Scientist: The target is a cystatin-like fold lipoprotein from Staphylococcus: MKKYYAFLLSLVLILGACGNKYDEEIDSVAKEVNKDISKNDEEFVRYNKDKANTYVYDDGNIIILNYKSMKDSDVDVYKLYKKNQTSGQYEYESGAAKKYMKNNEPDYKEENMK

The starting antibody Fv, numbered sequentially along its heavy (H:) and light (L:) chains, is: VH: QVQLQESGPGLVKPSETLSLTCTVSGFNISEYFFHWVRQAPGKGLEWLGVIDIDGDPEYNTPFTSRLTISVDTSKNQFSLKLSSVTAADTAVYYCARTLASGQLHWGQGTLVTVSS VL: EIVLTQSPDFQSVTPKEKVTITCRASQSVSSGIHWYQQKPDQSPKLLIKHATTLESGIPSRFSGSGSGTDFTLTINSLEAEDAATYYCQQSKNLRLTFGQGTKLEIK

Computed backbone of the complex, before any changes:
């Protein structure tokens, strides 16, 4: 009985710390991806973290988004955003997302895409 | 503003490899999937395959043993190689990209004739 | 594989008449159907996207309807320049398929 309570408390502390640490970084990337969509084709479905998979790597320096970008379709996309260390802004990096995911483990993830 | 242009030899001998390149200009490659579609003379449209920016191709089943689709992101180019061609591979070949609602933006197409 | 079956395969039509072309999908594609016009030696030209949305620059005599599995392209008063082959295309997944085509000729 007491061993299970200690385990549960440890799990709760880990989840709480992970969930709050990257909210500002994720919100910054959400703004950038949705601005990039507006520049290219306003008809693409916007990124929404509540309906997407979001992966944070390298203490927030790399954020990968996985979401459904087209209307009435099962098709999804993967997009990598890298923090520019000078400006603090996130920039899209083409051709990098799946390869990075294959070779790295995330520090934090939210998997909300259905 | 985005343009797709197919290029490659218009004549290929039987048993050889058909090789085409699609050059993309007006670049925003991050939201798009790129397809190869062909049309034999007097026939309908036949989907060959698709590739994304990460280089993950999918092929139409009859072509899985002969077809290679690849991407060179440094050149904004997508390529098609079809090995062991016969007269049945004579067609207009199109590259195309998928747009936001799932419709296609087509290149001009290029005729490839397979003949001795 | 999602099969698209168009009807009719061919139709000879008098100018100013109404033309209806159907596209039936083997499974639901929601509104992910697009209609193209193709004239000899040309790339397919988008007419209707997302089942019902008329592409900019396309004459208003063209319209699209349907959802799920049954879709219709309508030309409300045929013009001579509308003689072409028409295709539907689905985008439910990346493995695209096309209808077999409908050829319209002018009487």
């Amino acid at each position: 009985m007491k061993k299970y309570y200690a385990f549960l408390l440890s799990l709760v502390l880990i989840l709480g710390a992970c969930g709050n640490k990257y909210d500002e970084e994720i919100d910054s990337v959400a703004k950038e991806v949705n601005k990039d969509i507006s520049k290219n084709d306003e008809e693409f479905v916007r990124y929404n973290k509540d309906k997407a998979n979001t992966y944070v790597y390298d203490d927030g320096n790399i954020i990968i988004l996985n979401y459904k970008s087209m209307k009435d379709s099962d098709v999804d996309v993967y997009k990598l955003y890298k923090k520019n260390q000078t400006s603090g802004q996130y920039e899209y990096e083409s051709g990098a997302a799946k390869k990075y995911m294959k070779n790295n483990e995330p520090d934090y993830k939210e998997e909300n895409m259905k | 503003q985005v343009q797709l242009q197919e290029s490659g030899p218009g004549l290929v001998k039987p048993s050889e490899t058909l090789s085409l390149t699609c050059t993309v200009s007006g670049f925003n490659i991050s939201e798009y999937f790129f397809h190869w579609v062909r049309q034999a003379p007097g026939k309908g449209l036949e989907w060959l395959g698709v590739i994304d920016i990460d280089g993950d191709p999918e092929y139409n089943t009859p072509f899985t043993s002969r077809l290679t689709i690849s991407v060179d992101t440094s050149k904004n180019q997508f390529s098609l190689k079809l090995s062991s061609v016969t007269a049945a591979d004579t067609a207009v070949y199109y590259c195309a990209r998928t747009l936001a609602s799932g419709q296609l933006h087509w290149g001009q197409g290029t005729l490839v004739t397979v003949s001795s | 594989e999602i099969v698209l079956t168009q009807s009719p395969d061919f139709q000879s039509v008098t100018p100013k008449e109404k033309v209806t072309i159907t596209c039936r999908a083997s499974q639901s594609v929601s509104s992910g159907i697009h209609w193209y016009q193709q004239k000899p030696d040309q790339s397919p030209k988008l007419l209707i996207k997302h089942a019902t949305t008329l592409e900019s620059g396309i004459p208003s005599r063209f319209s699209g309807s349907g959802s799920g599995t049954d879709f219709t392209l309508t030309i409300n008063s045929l013009e001579a320049e509308d003689a072409a082959t028409y295709y539907c295309q689905q985008s439910k997944n990346l493995r695209l398929t096309f209808g077999q085509g409908t050829k319209l000729e002018i009487k």

Colleague: All the structures and outcomes here are computed predictions, with no experimental measurement behind them.

Scientist: The first step is H:N28Y. Does binding go up, go down or stay flat?

Colleague: Flat, by prediction. In CDR-H1, the asparagine hydrogen-bonds to target N40, whereas the tyrosine rests against target Y92. A polar contact seems to be traded for an aromatic one of similar worth. The starting sequence remains the working design.

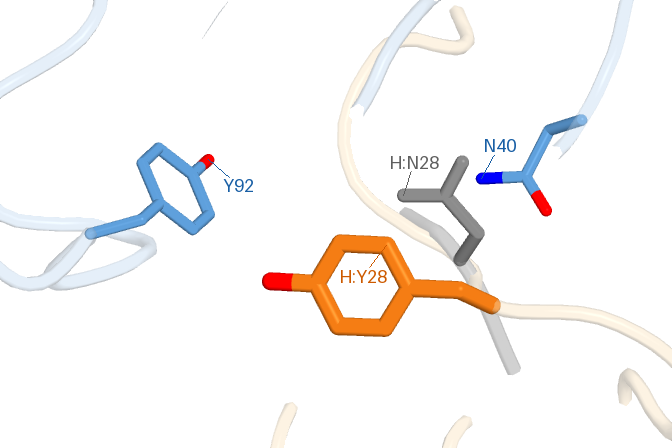
H:N28Y with target N40 and Y92, showing the old side chain in gray, the new one in orange and target residues in blue. Here and below, any dashes link polar atoms that lie close in one sampled model; the text follows the consensus of the predictions, so the two can differ.

Scientist: Would H:D54Q bind any differently from the working design?

Colleague: Essentially no differently, the prediction says. This CDR-H2 residue lies against target K98 either way, while its hydrogen bond moves from the backbone of target A96 to that of Y78. H:D56 loses its salt bridge to target K98, but H:Y32 and H:R97 pick up target E43, which may compensate. The aspartate stays.

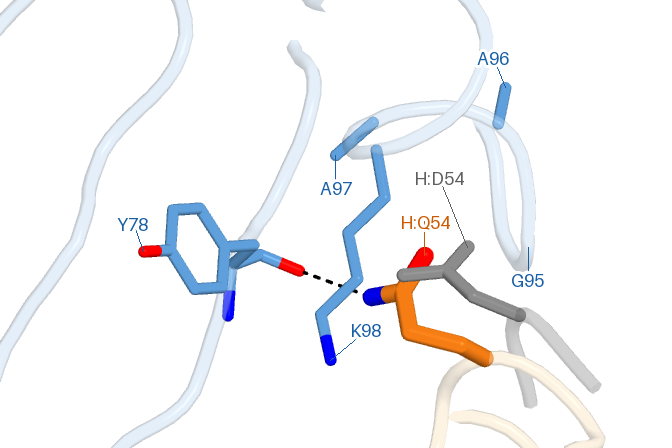
H:D54Q with target Y78, A96 and K98.

Scientist: Does the H:A100G variant lose affinity?

Colleague: No, it gains a great deal of predicted affinity. The alanine in CDR-H3 sits against target E43 and F44, with a backbone-to-backbone hydrogen bond to target K71. Glycine keeps that bond and adds one to the backbone of target E42, while neighboring H:S101 gains a hydrogen bond to target E43. With no side chain and more backbone freedom, glycine probably lets CDR-H3 fit closely between these target loops. H:A100G joins the working design.

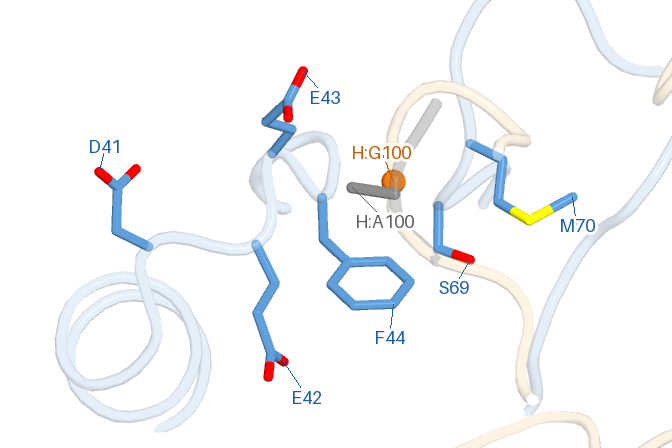
H:A100G with target E42, E43, F44 and M70.

Scientist: Is H:G100N, at that same position, harmful or helpful to the complex?

Colleague: It is predicted to be very harmful. Asparagine touches target F44 but gives up the backbone hydrogen bonds to target E42 and K71. H:Y32 also loses its hold on target E42. The side chain seems to keep the backbones apart, so glycine stays.

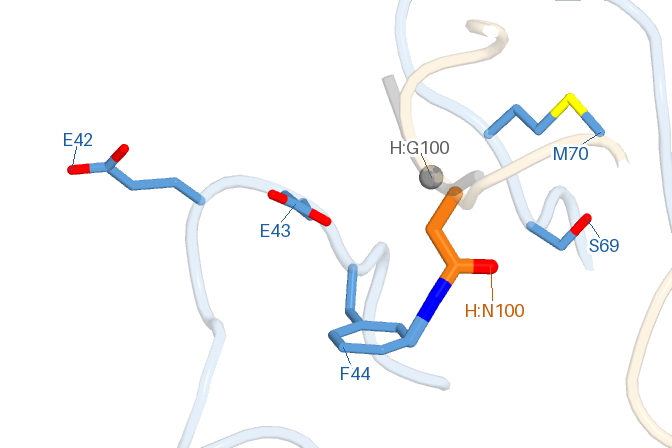
H:G100N with target E42, E43 and F44.

Scientist: What happens to binding with L:H50Q?

Colleague: It is expected to stay put. The CDR-L2 histidine lies against target K71 and D72 and hydrogen-bonds to the latter, while glutamine only grazes them. Meanwhile H:Y32 shifts from target E42 to target V77 and the Y78 backbone. Either the histidine contributes little or that shift makes up for it. The mutation is not carried forward.

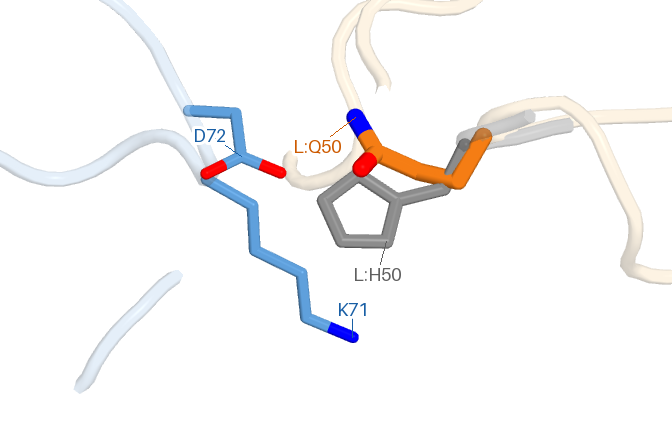
L:H50Q with target K71 and D72.

Scientist: Up, down or flat for H:G100D?

Colleague: Sharply down in the prediction. No reliable bound arrangement emerges, so there are no new contacts to compare with glycine's backbone bonds. Plausibly, aspartate both crowds the site and brings a negative charge near target E42 and E43. The working design keeps glycine.

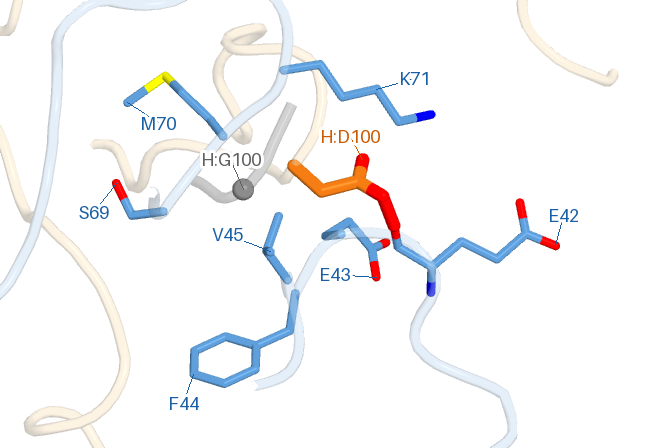
H:G100D with target E42, E43, F44 and K71.

Scientist: Would L:S30N change how the antibody binds?

Colleague: No, predicted binding is essentially the same. Serine and asparagine at this CDR-L1 position both rest against target D72. One small polar side chain appears to stand in for another, and the working design is unchanged.

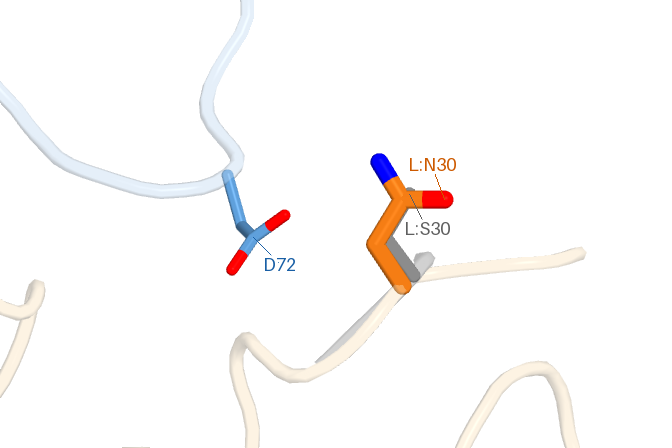
L:S30N with target D72.

Scientist: Does H:D56F cost any affinity?

Colleague: No, computed affinity is preserved. In the working design this CDR-H2 aspartate only brushes target K98, and phenylalanine settles against that lysine. A ring can lie along a lysine's hydrocarbon stretch, but here that seems worth no more than a nearby negative charge. The aspartate is retained.

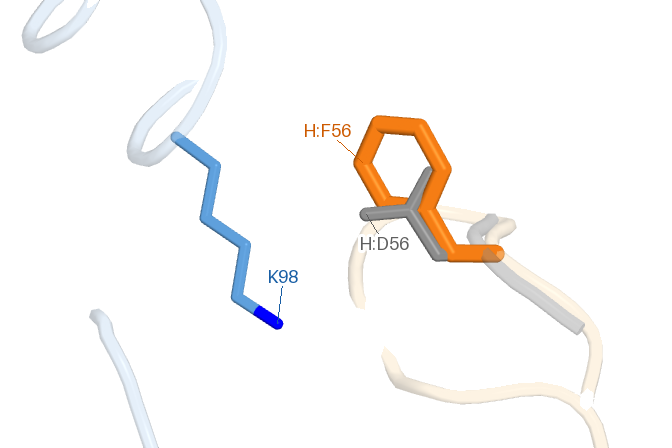
H:D56F with target K98.

Scientist: Does H:Y32D help the complex or harm it?

Colleague: It harms the modelled complex. The CDR-H1 tyrosine contacts target E42 and F44 and hydrogen-bonds to the glutamate, while aspartate keeps only the F44 contact. Target E42 also loses its salt bridge with H:R97 and its contact with H:L99. The new carboxylate may repel that glutamate and unsettle its other partners. Tyrosine stays.

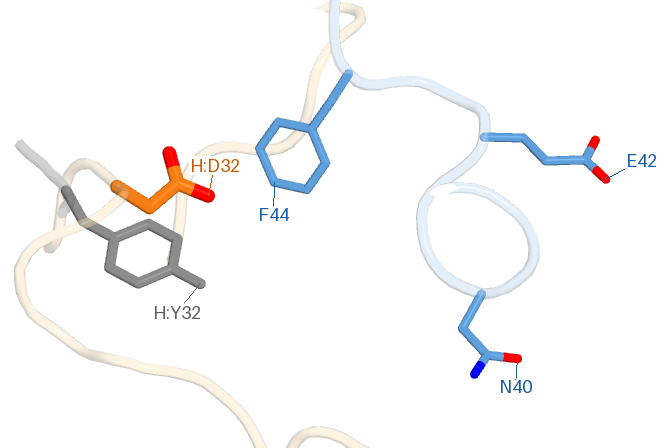
H:Y32D with target N40, E42 and F44.

Scientist: What happens to binding in the L:K92V variant?

Colleague: It is predicted to go down. Valine preserves the hydrogen bonds from this part of the CDR-L3 backbone to target S73 and D74. However, it loses the lysine's salt bridge and side-chain packing with target D74. A short, uncharged side chain cannot replace those, which probably explains the drop. The lysine is kept.

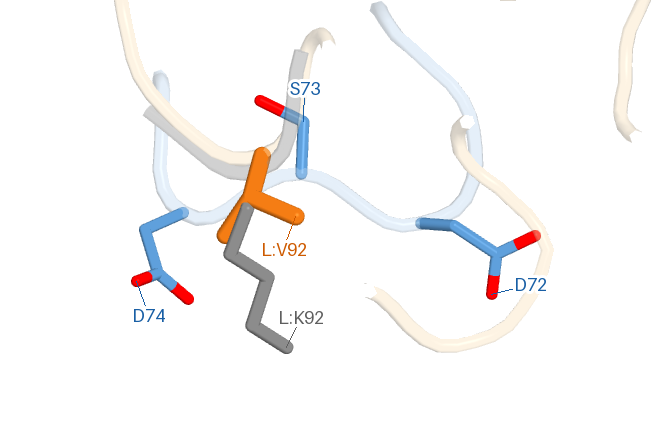
L:K92V with target D72, S73 and D74.

Scientist: The next step is H:L99Y. Is binding up, down or flat?

Colleague: Down, as computed. The CDR-H3 leucine lies against target E42, whereas tyrosine meets target F44 instead, and H:Y32 loses its contacts with target E42. The bulkier ring may fit this loop less well, right beside the close backbone approach at H:G100. Leucine remains.

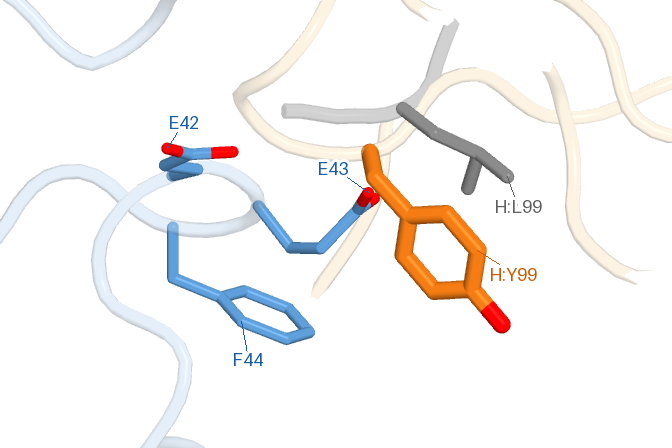
H:L99Y with target E42, E43 and F44.

Scientist: Would L:N93S bind any differently from the working design?

Colleague: No real difference is predicted. The CDR-L3 asparagine only skims target S73 and V75, and serine skims V75 alone. There seems to be little to lose at this side chain, and the mutation is left out.

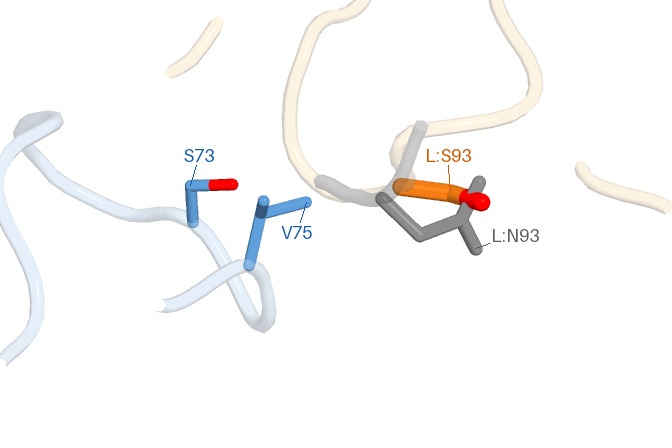
L:N93S with target S73 and V75.

Scientist: Does the H:G100Y variant lose affinity?

Colleague: Yes, the predicted loss is large. Tyrosine presses against target S69 and K71 and keeps the backbone bond to K71. The backbone bond to target E42 disappears, though, along with H:Y32's contacts there. Alanine and asparagine also lack that backbone bond, which suggests that even a small side chain obstructs it and that extra packing is no substitute. Glycine stays.

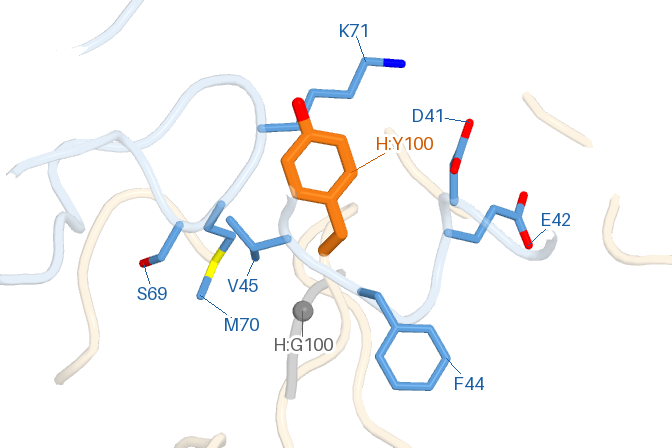
H:G100Y with target E42, F44, S69 and K71.

Scientist: Is H:Y32H harmful or helpful?

Colleague: Neither; it is modelled as roughly neutral. Histidine keeps the contact with target F44 and loses those with target E42, just as aspartate does. So the tyrosine's hydrogen bond looks dispensable, and aspartate's penalty more likely comes from its charge or its lack of a ring. The working design keeps tyrosine.

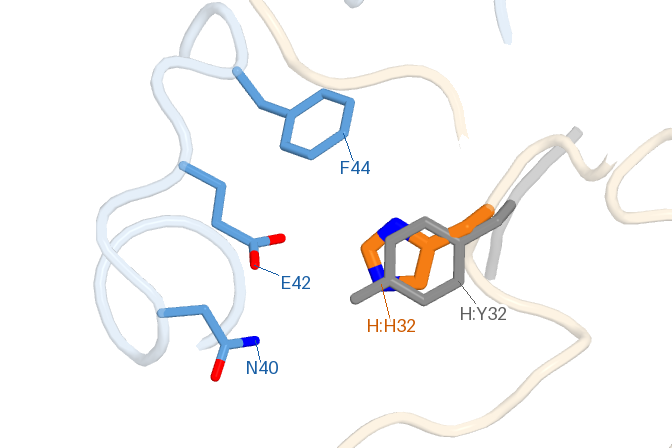
H:Y32H with target N40, E42 and F44.

Scientist: What does L:S30E do to binding?

Colleague: Binding is expected to go up. Like serine, glutamate rests against target D72, but it puts like charges close together, which is normally unfavorable. Elsewhere, H:D54 regains a hydrogen bond to the backbone of target A96, and H:I53 loses contact with target V77. These contacts do not clearly explain the gain. L:S30E enters the working design alongside H:A100G.

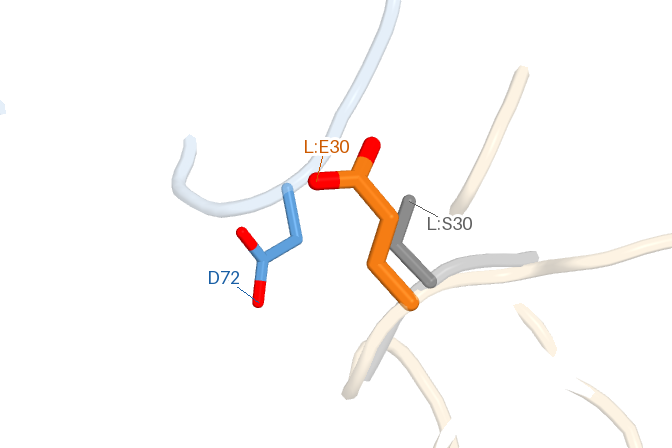
L:S30E with target D72.

Scientist: And H:G102L: up, down or flat?

Colleague: Up, by prediction. This CDR-H3 glycine hardly reaches target M70, while leucine nestles against it, a good match of hydrophobic side chains that probably helps. Other contacts shift too and may contribute: H:I29 meets target V33, and L:E30 leaves target D72, relieving the like-charge pairing. H:D54 loses its bond to target A96. The mutation is carried forward.

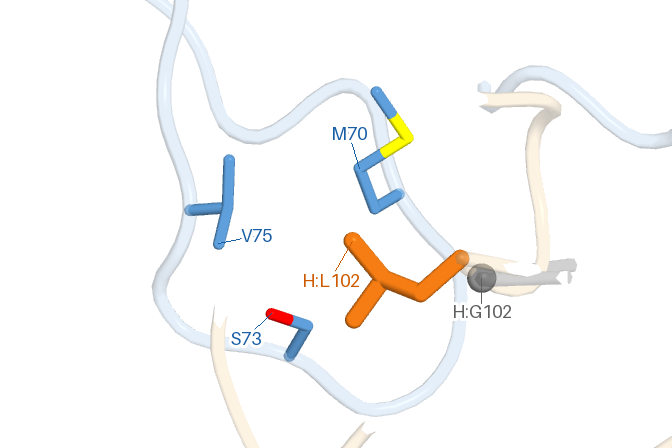
H:G102L with target M70, S73 and V75.

Scientist: Which design comes out best overall?

Colleague: The one carrying H:A100G+H:G102L+L:S30E, which has a confidently modelled interface and is predicted to bind far better than the start. Its sequence is: VH: QVQLQESGPGLVKPSETLSLTCTVSGFNISEYFFHWVRQAPGKGLEWLGVIDIDGDPEYNTPFTSRLTISVDTSKNQFSLKLSSVTAADTAVYYCARTLGSLQLHWGQGTLVTVSS VL: EIVLTQSPDFQSVTPKEKVTITCRASQSVESGIHWYQQKPDQSPKLLIKHATTLESGIPSRFSGSGSGTDFTLTINSLEAEDAATYYCQQSKNLRLTFGQGTKLEIK

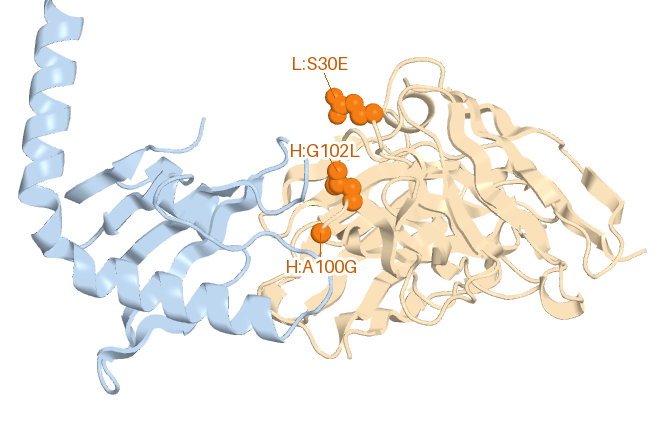
The whole final complex, with the target in pale blue, the binder in pale orange and the side chains that differ from the start as orange spheres.

Scientist: So what does this target want from a binder?

Colleague: Above all, the predictions favor a CDR-H3 that fits closely between the target loops carrying E42 and K71. That means glycine at H:100 for the backbone hydrogen bonds, leucine over tyrosine at H:99, and a hydrophobic side chain such as leucine at H:102 against target M70. In the final model, H:R97 and L:K49 supply positive partners for target E42 and E43. Beyond that, H:I29, H:Y32 and H:F33 cover a surface that includes target V33, V75, V77 and Y92, while H:D52 and H:D56 pair with target K98.

The predictions also favor a ring at H:32, lysine over valine at L:92, and glutamate at L:30, although neither light-chain residue keeps a clear contact in the final model. H:28, H:54, H:56, L:50 and L:93 each tolerate the one substitution tried, without gaining from it. What the predictions argue against is aspartate at H:32, near the target's acidic loop, and, most strongly, every side chain tried at H:100.